The target is peptide methionine sulfoxide reductase MsrB from Gammaproteobacteria.

Target sequence: MKKINENLTPEELFVLKDKGTERPFTGKFDSFFEDGIYKCKNCDAELFRSDSKYDAGCGWPSFFEAANEKAIKYKEDNSIFGRPRTEILCASCDGHLGHVFEDGPKEKTGLRYCVNSISIDFDKEKNN

Starting minibinder sequence: DIDKHIRKAYEMYKDVLEKNGVSYEKFAKRFRKFFLKFKKKYGMDEEEVFKSIFLPGPLEEQRELKKVLGLN

Backbone model:
Amino acid sequence: MKKINENLTPEELFVLKDKGTERPFTGKFDSFFEDGIYKCKNCDAELFRSDSKYDAGCGWPSFFEAANEKAIKYKEDNSIFGRPRTEILCASCDGHLGHVFEDGPKEKTGLRYCVNSISIDFDKEKNN
Amino acid sequence: DIDKHIRKAYEMYKDVLEKNGVSYEKFAKRFRKFFLKFKKKYGMDEEEVFKSIFLPGPLEEQRELKKVLGLN
């Protein structure tokens, strides 16, 4: 992980740096649907837009696409035997965001970016 | 010991479960069923199941956990 923000809490570091996962159904942005931009909690890079956020019912903030083609880095995750996953990282700082799955809305991208609330922050849109 | 894990999971979600009217007995029955199904599917021991069952996975598993917690 690059460019570690000095102001991150131990809980934020556990997720962003140590690849921990926040408890499902408890995150600040799990049931949150306001217009704006989601940014990396560590480095403020734009990661997701609110118009791609949807209620997947999975226990974490879910998006069907990244903010742009350069926002997200992808890495194979074999840490759980028999349950391979694709990790998603902030492409700017390598902070752990969560995982991406192919069970998202077929009418959109077919992808579900499953993101820890603690890995992101929200900027409310000023001019709708 | 699955009962230890059930008690621990209940304490993790106690406020949510109480708010949604899910008793310990109801939660324990639901969570045990989900836990054992997860254990069989992935061939894990009980400690590894508990570490993994709250991690992101296939949507059907996440929706099942949602039902176990009494969330809609």

All structures and effects on binding described here come from computation, not from experiment.

## Round 1

The edits p.Leu59Pro + p.Gln62Met + p.Arg63Lys + p.Leu65Ile fall in the binder's fourth helix. On the target, Leu59 touches Ala56, Cys58, Asp103 and Arg112, Gln62 meets Cys58 and Trp60, Arg63 grazes Ala56 and Gly57, and Leu65 rests on Pro24 and Phe25.

The predicted effect is negative. Pro59 keeps only target Asp103, without leucine's backbone hydrogen bond to it, and Ile65 keeps only target Phe25. Met62 retains glutamine's partners, while Lys63 has none. Thinner packing may be responsible, but no single edit can be blamed.

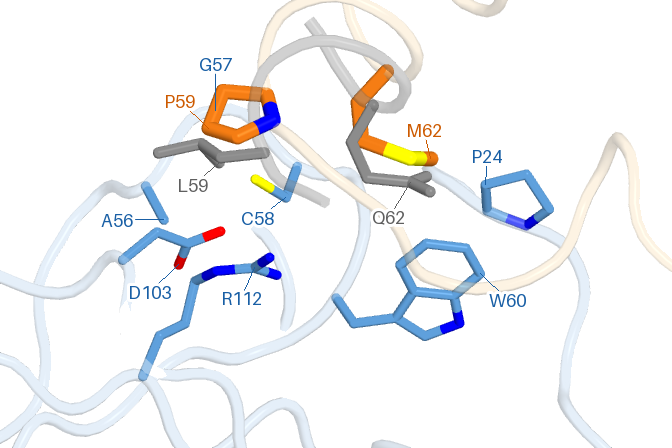
Binder edits p.Gln62Met + p.Leu59Pro near target Cys58, Trp60, Asp103 and Arg112, with old side chains gray, new ones orange and target residues blue. Here and below, any dashes link polar atoms that lie close in one sampled model; the text follows the consensus of the predictions, so the two can differ.

## Round 2

The edit p.Leu59Pro now stands alone, replacing the leucine that touches target Ala56, Cys58 and Arg112 and hydrogen-bonds to Asp103.

It is computed to be unfavorable. Proline reaches target Cys58 and Asp103, but the hydrogen bond and the other contacts disappear. Proline has no backbone NH to donate, which probably explains part of the loss.

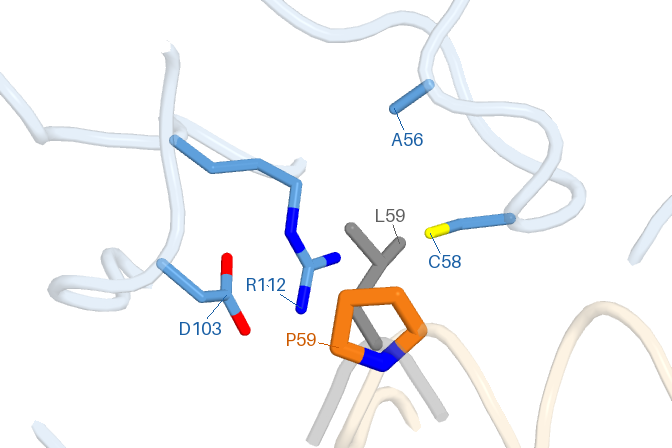
Binder edit p.Leu59Pro with target Ala56, Cys58, Asp103 and Arg112.

## Round 3

This round combines p.Leu55Arg + p.Leu59Val + p.Gln62Met + p.Leu69Phe. Binder Leu55, in the loop before the fourth helix, touches target Thr21. In the helix, Leu59 bonds to target Asp103, Gln62 meets target Cys58 and Trp60, and Leu69 lies against target Phe25.

Predicted affinity is essentially unchanged, and the baseline stays. Arg55 reaches target Ile80 but approaches the like charge of Arg85. Val59 preserves the backbone hydrogen bond, and Met62 and Phe69 keep their predecessors' partners. Small gains and losses may cancel.

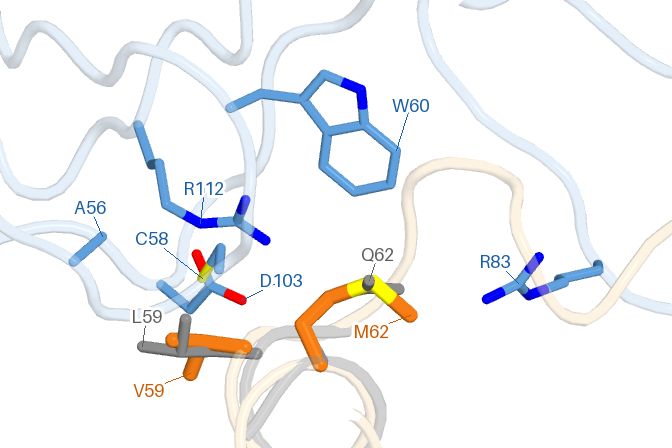
Binder edits p.Leu59Val + p.Gln62Met with target Cys58, Trp60, Asp103 and Arg112.

## Round 4

With p.Leu65Glu, an acid replaces the binder leucine that covers target Pro24 and Phe25.

The edit is expected to reduce affinity. Glu65 makes no lasting contact, and the binder's first helix rearranges its hold: Met12 loses its packing against target Arg23, Tyr13 loses its hydrogen bond to target Pro24, and Asp15 gains a salt bridge to Arg23. A carboxylate is probably a poor partner for the nonpolar rings of proline and phenylalanine.

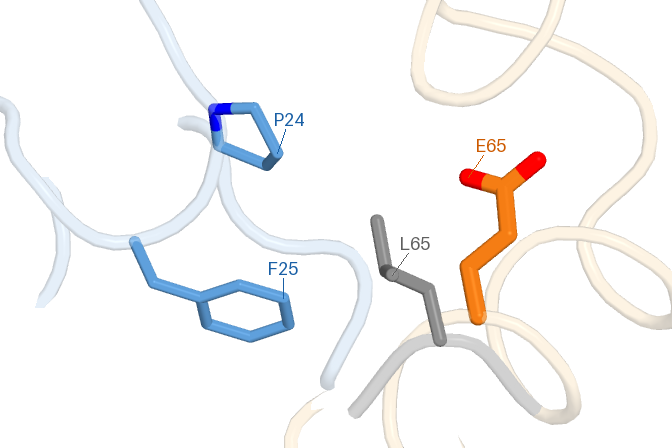
Binder edit p.Leu65Glu with target Pro24 and Phe25.

## Round 5

The edit p.Leu55Glu puts an acid in the binder's loop, where leucine touches only target Thr21.

Here the predicted effect is positive, and this design becomes the baseline. Glu55 hydrogen-bonds to target Thr21, lies against Thr21 and Ile80, and forms a salt bridge with Arg85. The site offers a hydroxyl and a positive charge that leucine cannot use, so satisfying them is the likely source of the gain.

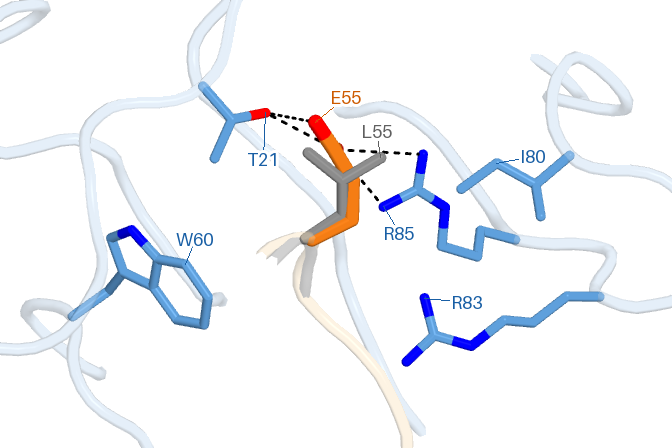
Binder edit p.Leu55Glu with target Thr21, Ile80 and Arg85.

## Round 6

Next comes p.His5Asn + p.Glu55Arg + p.Leu59Val + p.Gln62Met. Binder His5 has no regular target partner, Glu55 engages target Thr21, Ile80 and Arg85, Leu59 touches target Asp103 and Arg112, and Gln62 meets target Cys58 and Trp60.

The set is computed to be strongly unfavorable. Arg55 gains a backbone hydrogen bond to target Arg83, but loses Thr21 and faces Arg85 with a like charge. Val59 loses target Arg112, while positions 5 and 62 keep the same contact pattern. Charge reversal is a plausible cause: in round 3, arginine had no salt bridge to displace.

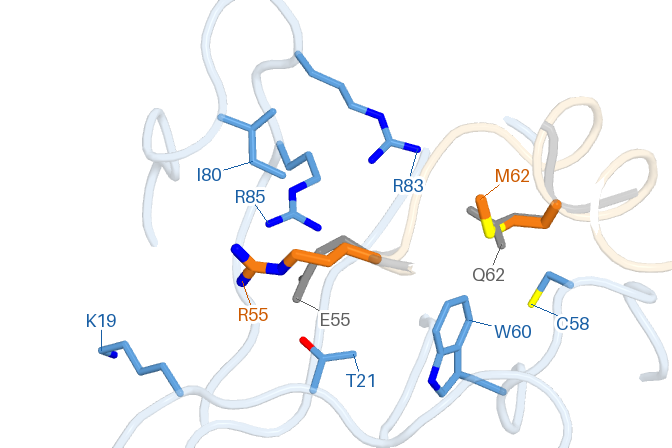
Binder edits p.Glu55Arg + p.Gln62Met with target Thr21, Cys58, Trp60 and Arg85.

## Round 7

The edits are p.Phe38Asn + p.Glu55Gln + p.Leu59Phe + p.Arg63Tyr. Phe38, in the binder's second helix, leans on target Arg83, and Glu55 pairs with target Arg85. Leu59 touches target Asp103 and Arg112, and Arg63 skims target Ala56 and Gly57.

A large fall in affinity is predicted. Gln55 keeps target Thr21 and Ile80 but cannot form the salt bridge. Asn38 loses contact, Phe59 trades target Arg112 for Cys58, and Tyr63 only brushes target Gly57. Lost contacts with the target's arginines may all contribute.

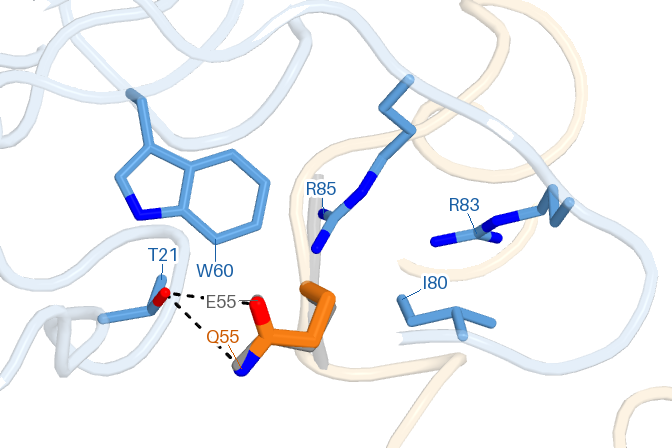
Binder edit p.Glu55Gln with target Thr21, Ile80 and Arg85.

## Round 8

The single edit p.Arg63Gln replaces a binder arginine in faint contact with target Ala56 and Gly57.

It is computed to be neutral and is not carried forward. Gln63 hydrogen-bonds to the backbone of target Ala56. A bond at the edge of an interface may do little more than replace one to water.

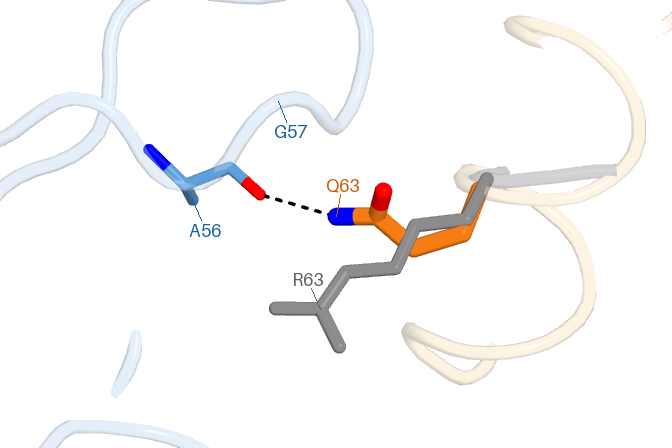
Binder edit p.Arg63Gln with target Ala56 and Gly57.

## Round 9

In p.Phe38His + p.Glu55Ile + p.Gly57Arg + p.Arg63Val, binder Phe38 starts against target Arg83 and Glu55 against target Thr21, Ile80 and Arg85. Binder Gly57 makes a backbone hydrogen bond to target Arg112, and Arg63 grazes target Ala56 and Gly57.

The predicted effect is strongly negative. Ile55 retains only target Ile80, His38 scarcely reaches target Arg83, and Val63 has no partner. Arg57 keeps the backbone bond but brings positive charge close to target Arg83. Removing an acid and adding a base probably suits this arginine-rich surface poorly.

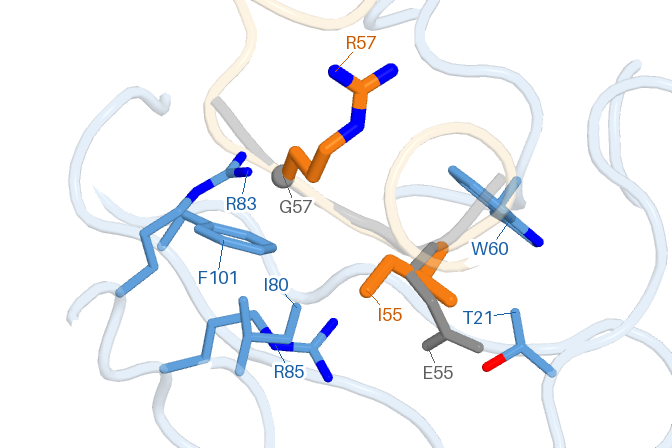
Binder edits p.Glu55Ile + p.Gly57Arg with target Thr21, Ile80, Arg83 and Arg85.

## Round 10

This round introduces p.Asp1Ser + p.Phe34Leu + p.Gln62Asn + p.Arg63Gln. Binder Asp1 and Phe34 have no persistent target contacts, Gln62 touches target Cys58 and Trp60, and Arg63 grazes target Ala56 and Gly57.

Together they are expected to enhance affinity, and all four enter the baseline. Ser1 and Leu34 remain out of contact, Asn62 touches only target Cys58, and Gln63 bonds to the backbone of target Ala56. Binder Met44 also gains contact with target Arg83. Since p.Arg63Gln was neutral alone, the other edits or their combination presumably matter, but the contacts do not show how.

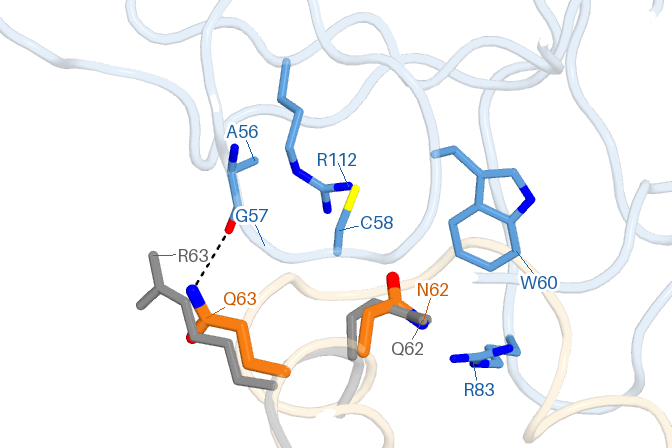
Binder edits p.Gln62Asn + p.Arg63Gln with target Ala56, Gly57, Cys58 and Trp60.

## Round 11

The edit p.Leu65Tyr places a phenol where the binder's leucine meets target Pro24 and Phe25.

It is computed to be highly unfavorable. Tyr65 keeps both partners, reaches target Trp60 and hydrogen-bonds to the backbone of target Cys58. However, binder Met12 and Tyr13 lose the same contacts as in round 4, and Leu59 leaves target Ala56. Accommodating the hydroxyl may shift the binder at a cost greater than the new contacts repay.

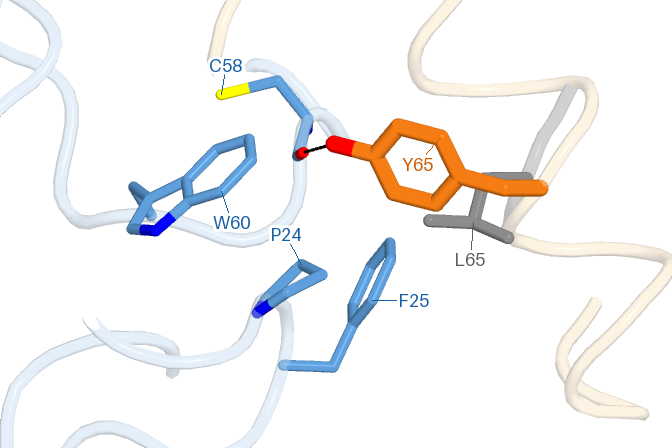
Binder edit p.Leu65Tyr with target Pro24, Phe25, Cys58 and Trp60.

## Round 12

With p.Pro56Ser, the binder's loop exchanges a proline that nestles among target Thr21, Trp60, Phe101 and Cys114 and makes a backbone hydrogen bond to Arg85.

Affinity is expected to drop. Ser56 keeps the backbone bond and adds hydrogen bonds to target Arg85 and His99, but loses Thr21 and Cys114. The pocket seems to favor the nonpolar bulk of proline, whose ring may also stiffen the loop.

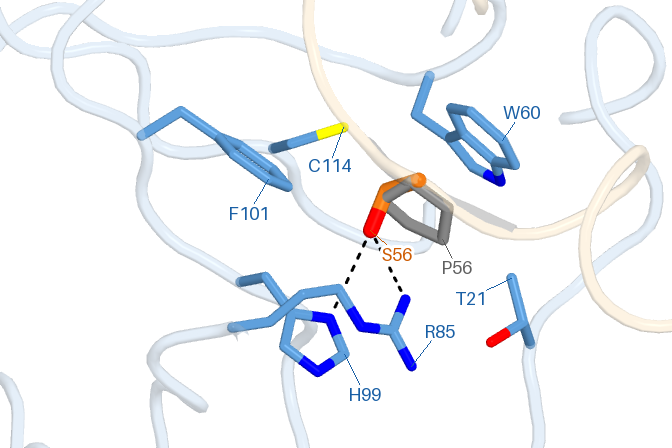
Binder edit p.Pro56Ser with target Trp60, Arg85, His99, Phe101 and Cys114.

## Round 13

The edit p.Asn62Trp enlarges a binder residue that touches only target Cys58.

Its predicted effect is sharply negative. Trp62 spreads over target Pro24, Phe25, Cys58 and Trp60, while binder Met12 loses packing against target Arg23, Tyr13 loses its bond to target Pro24, and Phe54 leaves Pro24. The indole probably crowds out contacts that the smaller asparagine and glutamine allow.

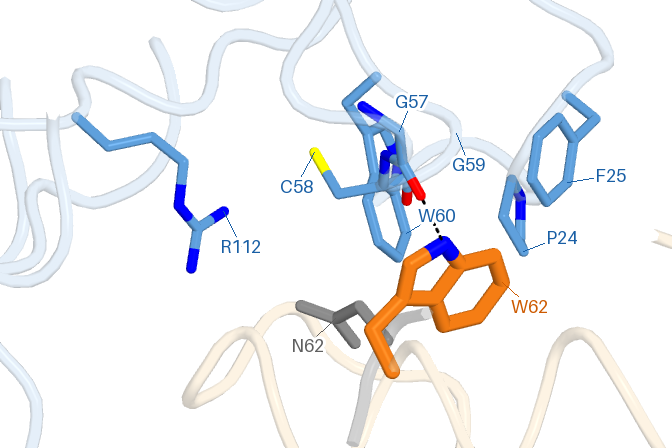
Binder edit p.Asn62Trp with target Pro24, Phe25, Cys58 and Trp60.

## Round 14

The set p.Tyr42Val + p.Phe54Leu + p.Glu61Pro + p.Leu71Gln spans two target patches. Binder Tyr42 lies against target Arg83, with which Glu61 forms a salt bridge. Binder Phe54 and Leu71 touch target Pro24 and Phe25, respectively.

The combination is expected to reduce affinity greatly. Leu54 and Gln71 keep their partners, but Val42 and Pro61 lose theirs, and binder Met44 and Ser52 also lose interactions with target Arg83. Dismantling this cluster is a likely cause, and proline may additionally distort the fourth helix.

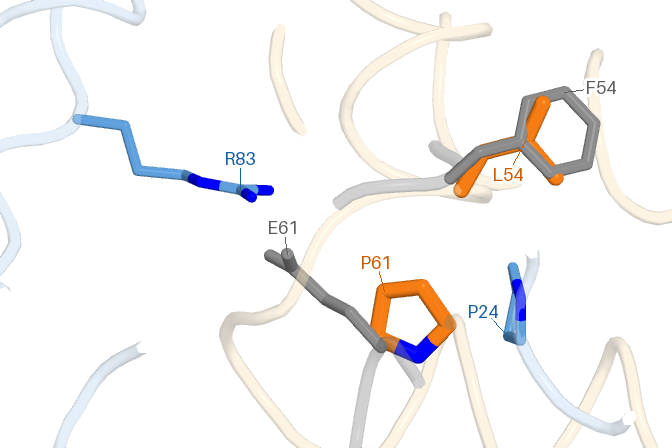
Binder edits p.Phe54Leu + p.Glu61Pro with target Pro24 and Arg83.

## Round 15

The edits here are p.Phe38Glu + p.Glu55Lys + p.Pro56Thr + p.Lys66Leu. Binder Phe38 now only skims target Arg83, Glu55 pairs with target Arg85, Pro56 occupies the pocket by target Trp60 and Phe101, and Lys66 touches target Phe25 and Gly57.

The result is computed to be very unfavorable. The binder cannot be placed reliably on the target, so new contacts cannot be assigned. Reversing the charge at 55 while removing the neighboring proline may undo the loop's fit.

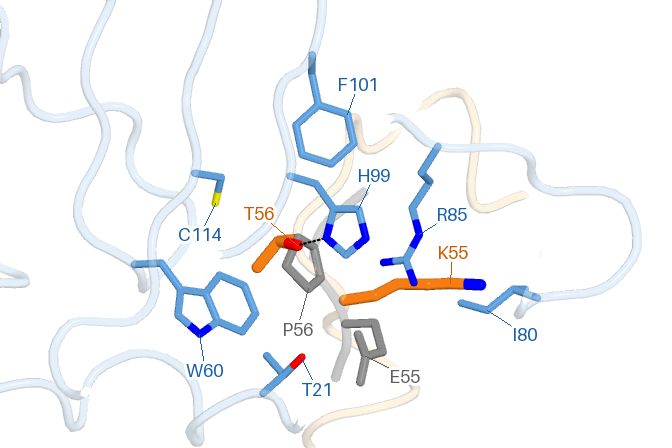
Binder edits p.Pro56Thr + p.Glu55Lys with target Trp60, Arg85 and Phe101.

## Round 16

The edit p.Leu65Phe revisits the binder leucine lying on target Pro24 and Phe25.

No appreciable change in affinity is predicted, and leucine stays. Phe65 keeps both partners without disturbing other contacts. An aromatic ring evidently fits, which points to the hydroxyl as tyrosine's problem in round 11.

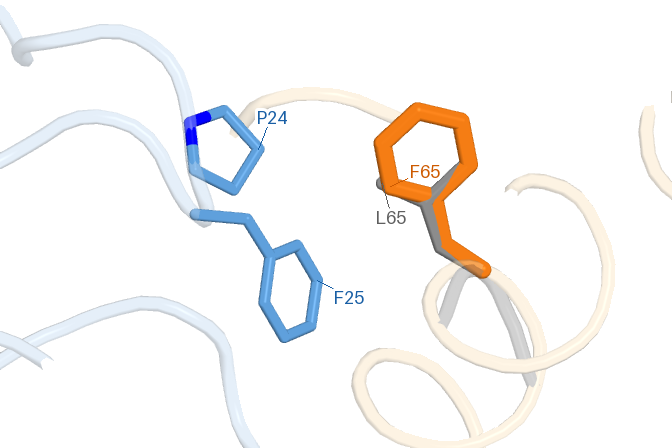
Binder edit p.Leu65Phe with target Pro24 and Phe25.

## Round 17

This round applies p.Glu55Asp + p.Gln63Leu + p.Leu65Ala + p.Leu69Val. Binder Glu55 engages target Thr21, Ile80 and Arg85, and Gln63 bonds to target Ala56. Leu65 and Leu69 share target Phe25, with Leu65 also touching Pro24.

The predicted effect is negative and large. Asp55 keeps the hydrogen bond and salt bridge but misses target Ile80, Leu63 loses glutamine's bond, and Val69 still reaches target Phe25. Ala65 loses contact, and binder Met12 and Tyr13 slip as in round 4. Keeping the charge at 55 is apparently insufficient when so much packing is removed.

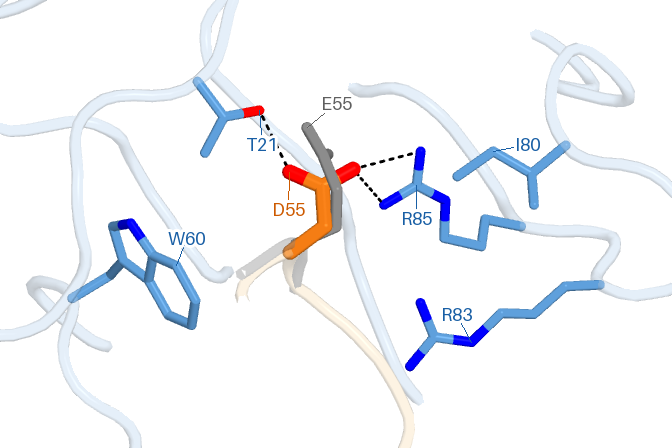
Binder edit p.Glu55Asp with target Thr21, Ile80 and Arg85.

## Round 18

The edit p.Glu55Val replaces only the binder glutamate that engages target Thr21, Ile80 and Arg85.

It is computed to be unfavorable. Val55 merely brushes its surroundings, with neither the hydrogen bond nor the salt bridge. As in round 5, the site appears to prefer an acid to a hydrocarbon.

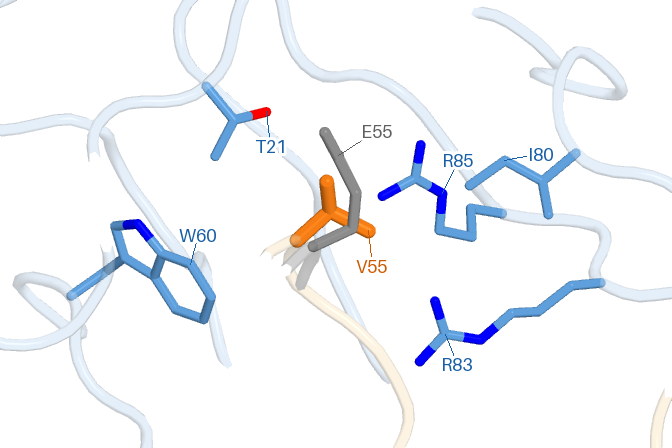
Binder edit p.Glu55Val with target Thr21, Ile80 and Arg85.

## The resulting design

The best design is the baseline from round 10, carrying p.Asp1Ser + p.Phe34Leu + p.Leu55Glu + p.Gln62Asn + p.Arg63Gln. It is predicted to bind far better than the starting design, with a confidently modelled interface.

Final sequence: SIDKHIRKAYEMYKDVLEKNGVSYEKFAKRFRKLFLKFKKKYGMDEEEVFKSIFEPGPLEENQELKKVLGLN

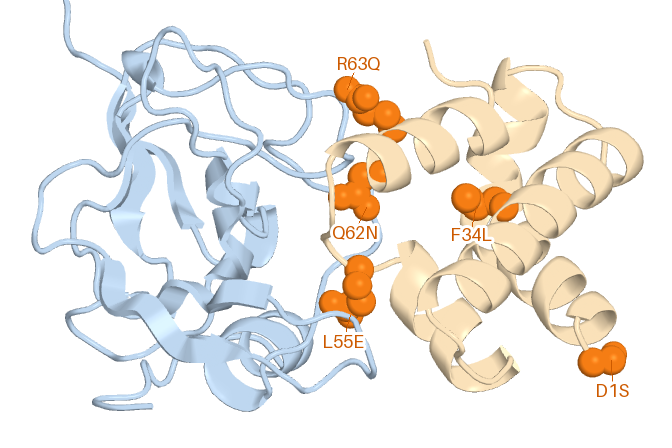
The final complex, with the target pale blue, the binder pale orange and side chains that differ from the start as orange spheres.

## What the target favors

In the binder's loop, the predictions favor glutamate at 55, where it engages target Thr21, Ile80 and Arg85, and proline at 56, in the pocket formed by target Trp60, Phe101 and Cys114. Binder Gly57 and Leu59 add backbone hydrogen bonds to target Arg112 and Asp103.

Against target Pro24 and Phe25, they favor leucine or phenylalanine at binder position 65, with Met12, Tyr13, Phe54, Leu69 and Leu71 in contact nearby. Position 62 suits a modest side chain such as asparagine. Binder Tyr42 and Glu61 appear worth keeping around target Arg83, although they were changed only together with other residues.

The predictions disfavor proline at 59, serine at 56, tryptophan at 62, and glutamate or tyrosine at 65. Less directly, they argue against trading the acid at 55 for a base or adding positive charge near the target's arginines. Above all, they favor edits that complement the target while preserving the binder's existing contacts.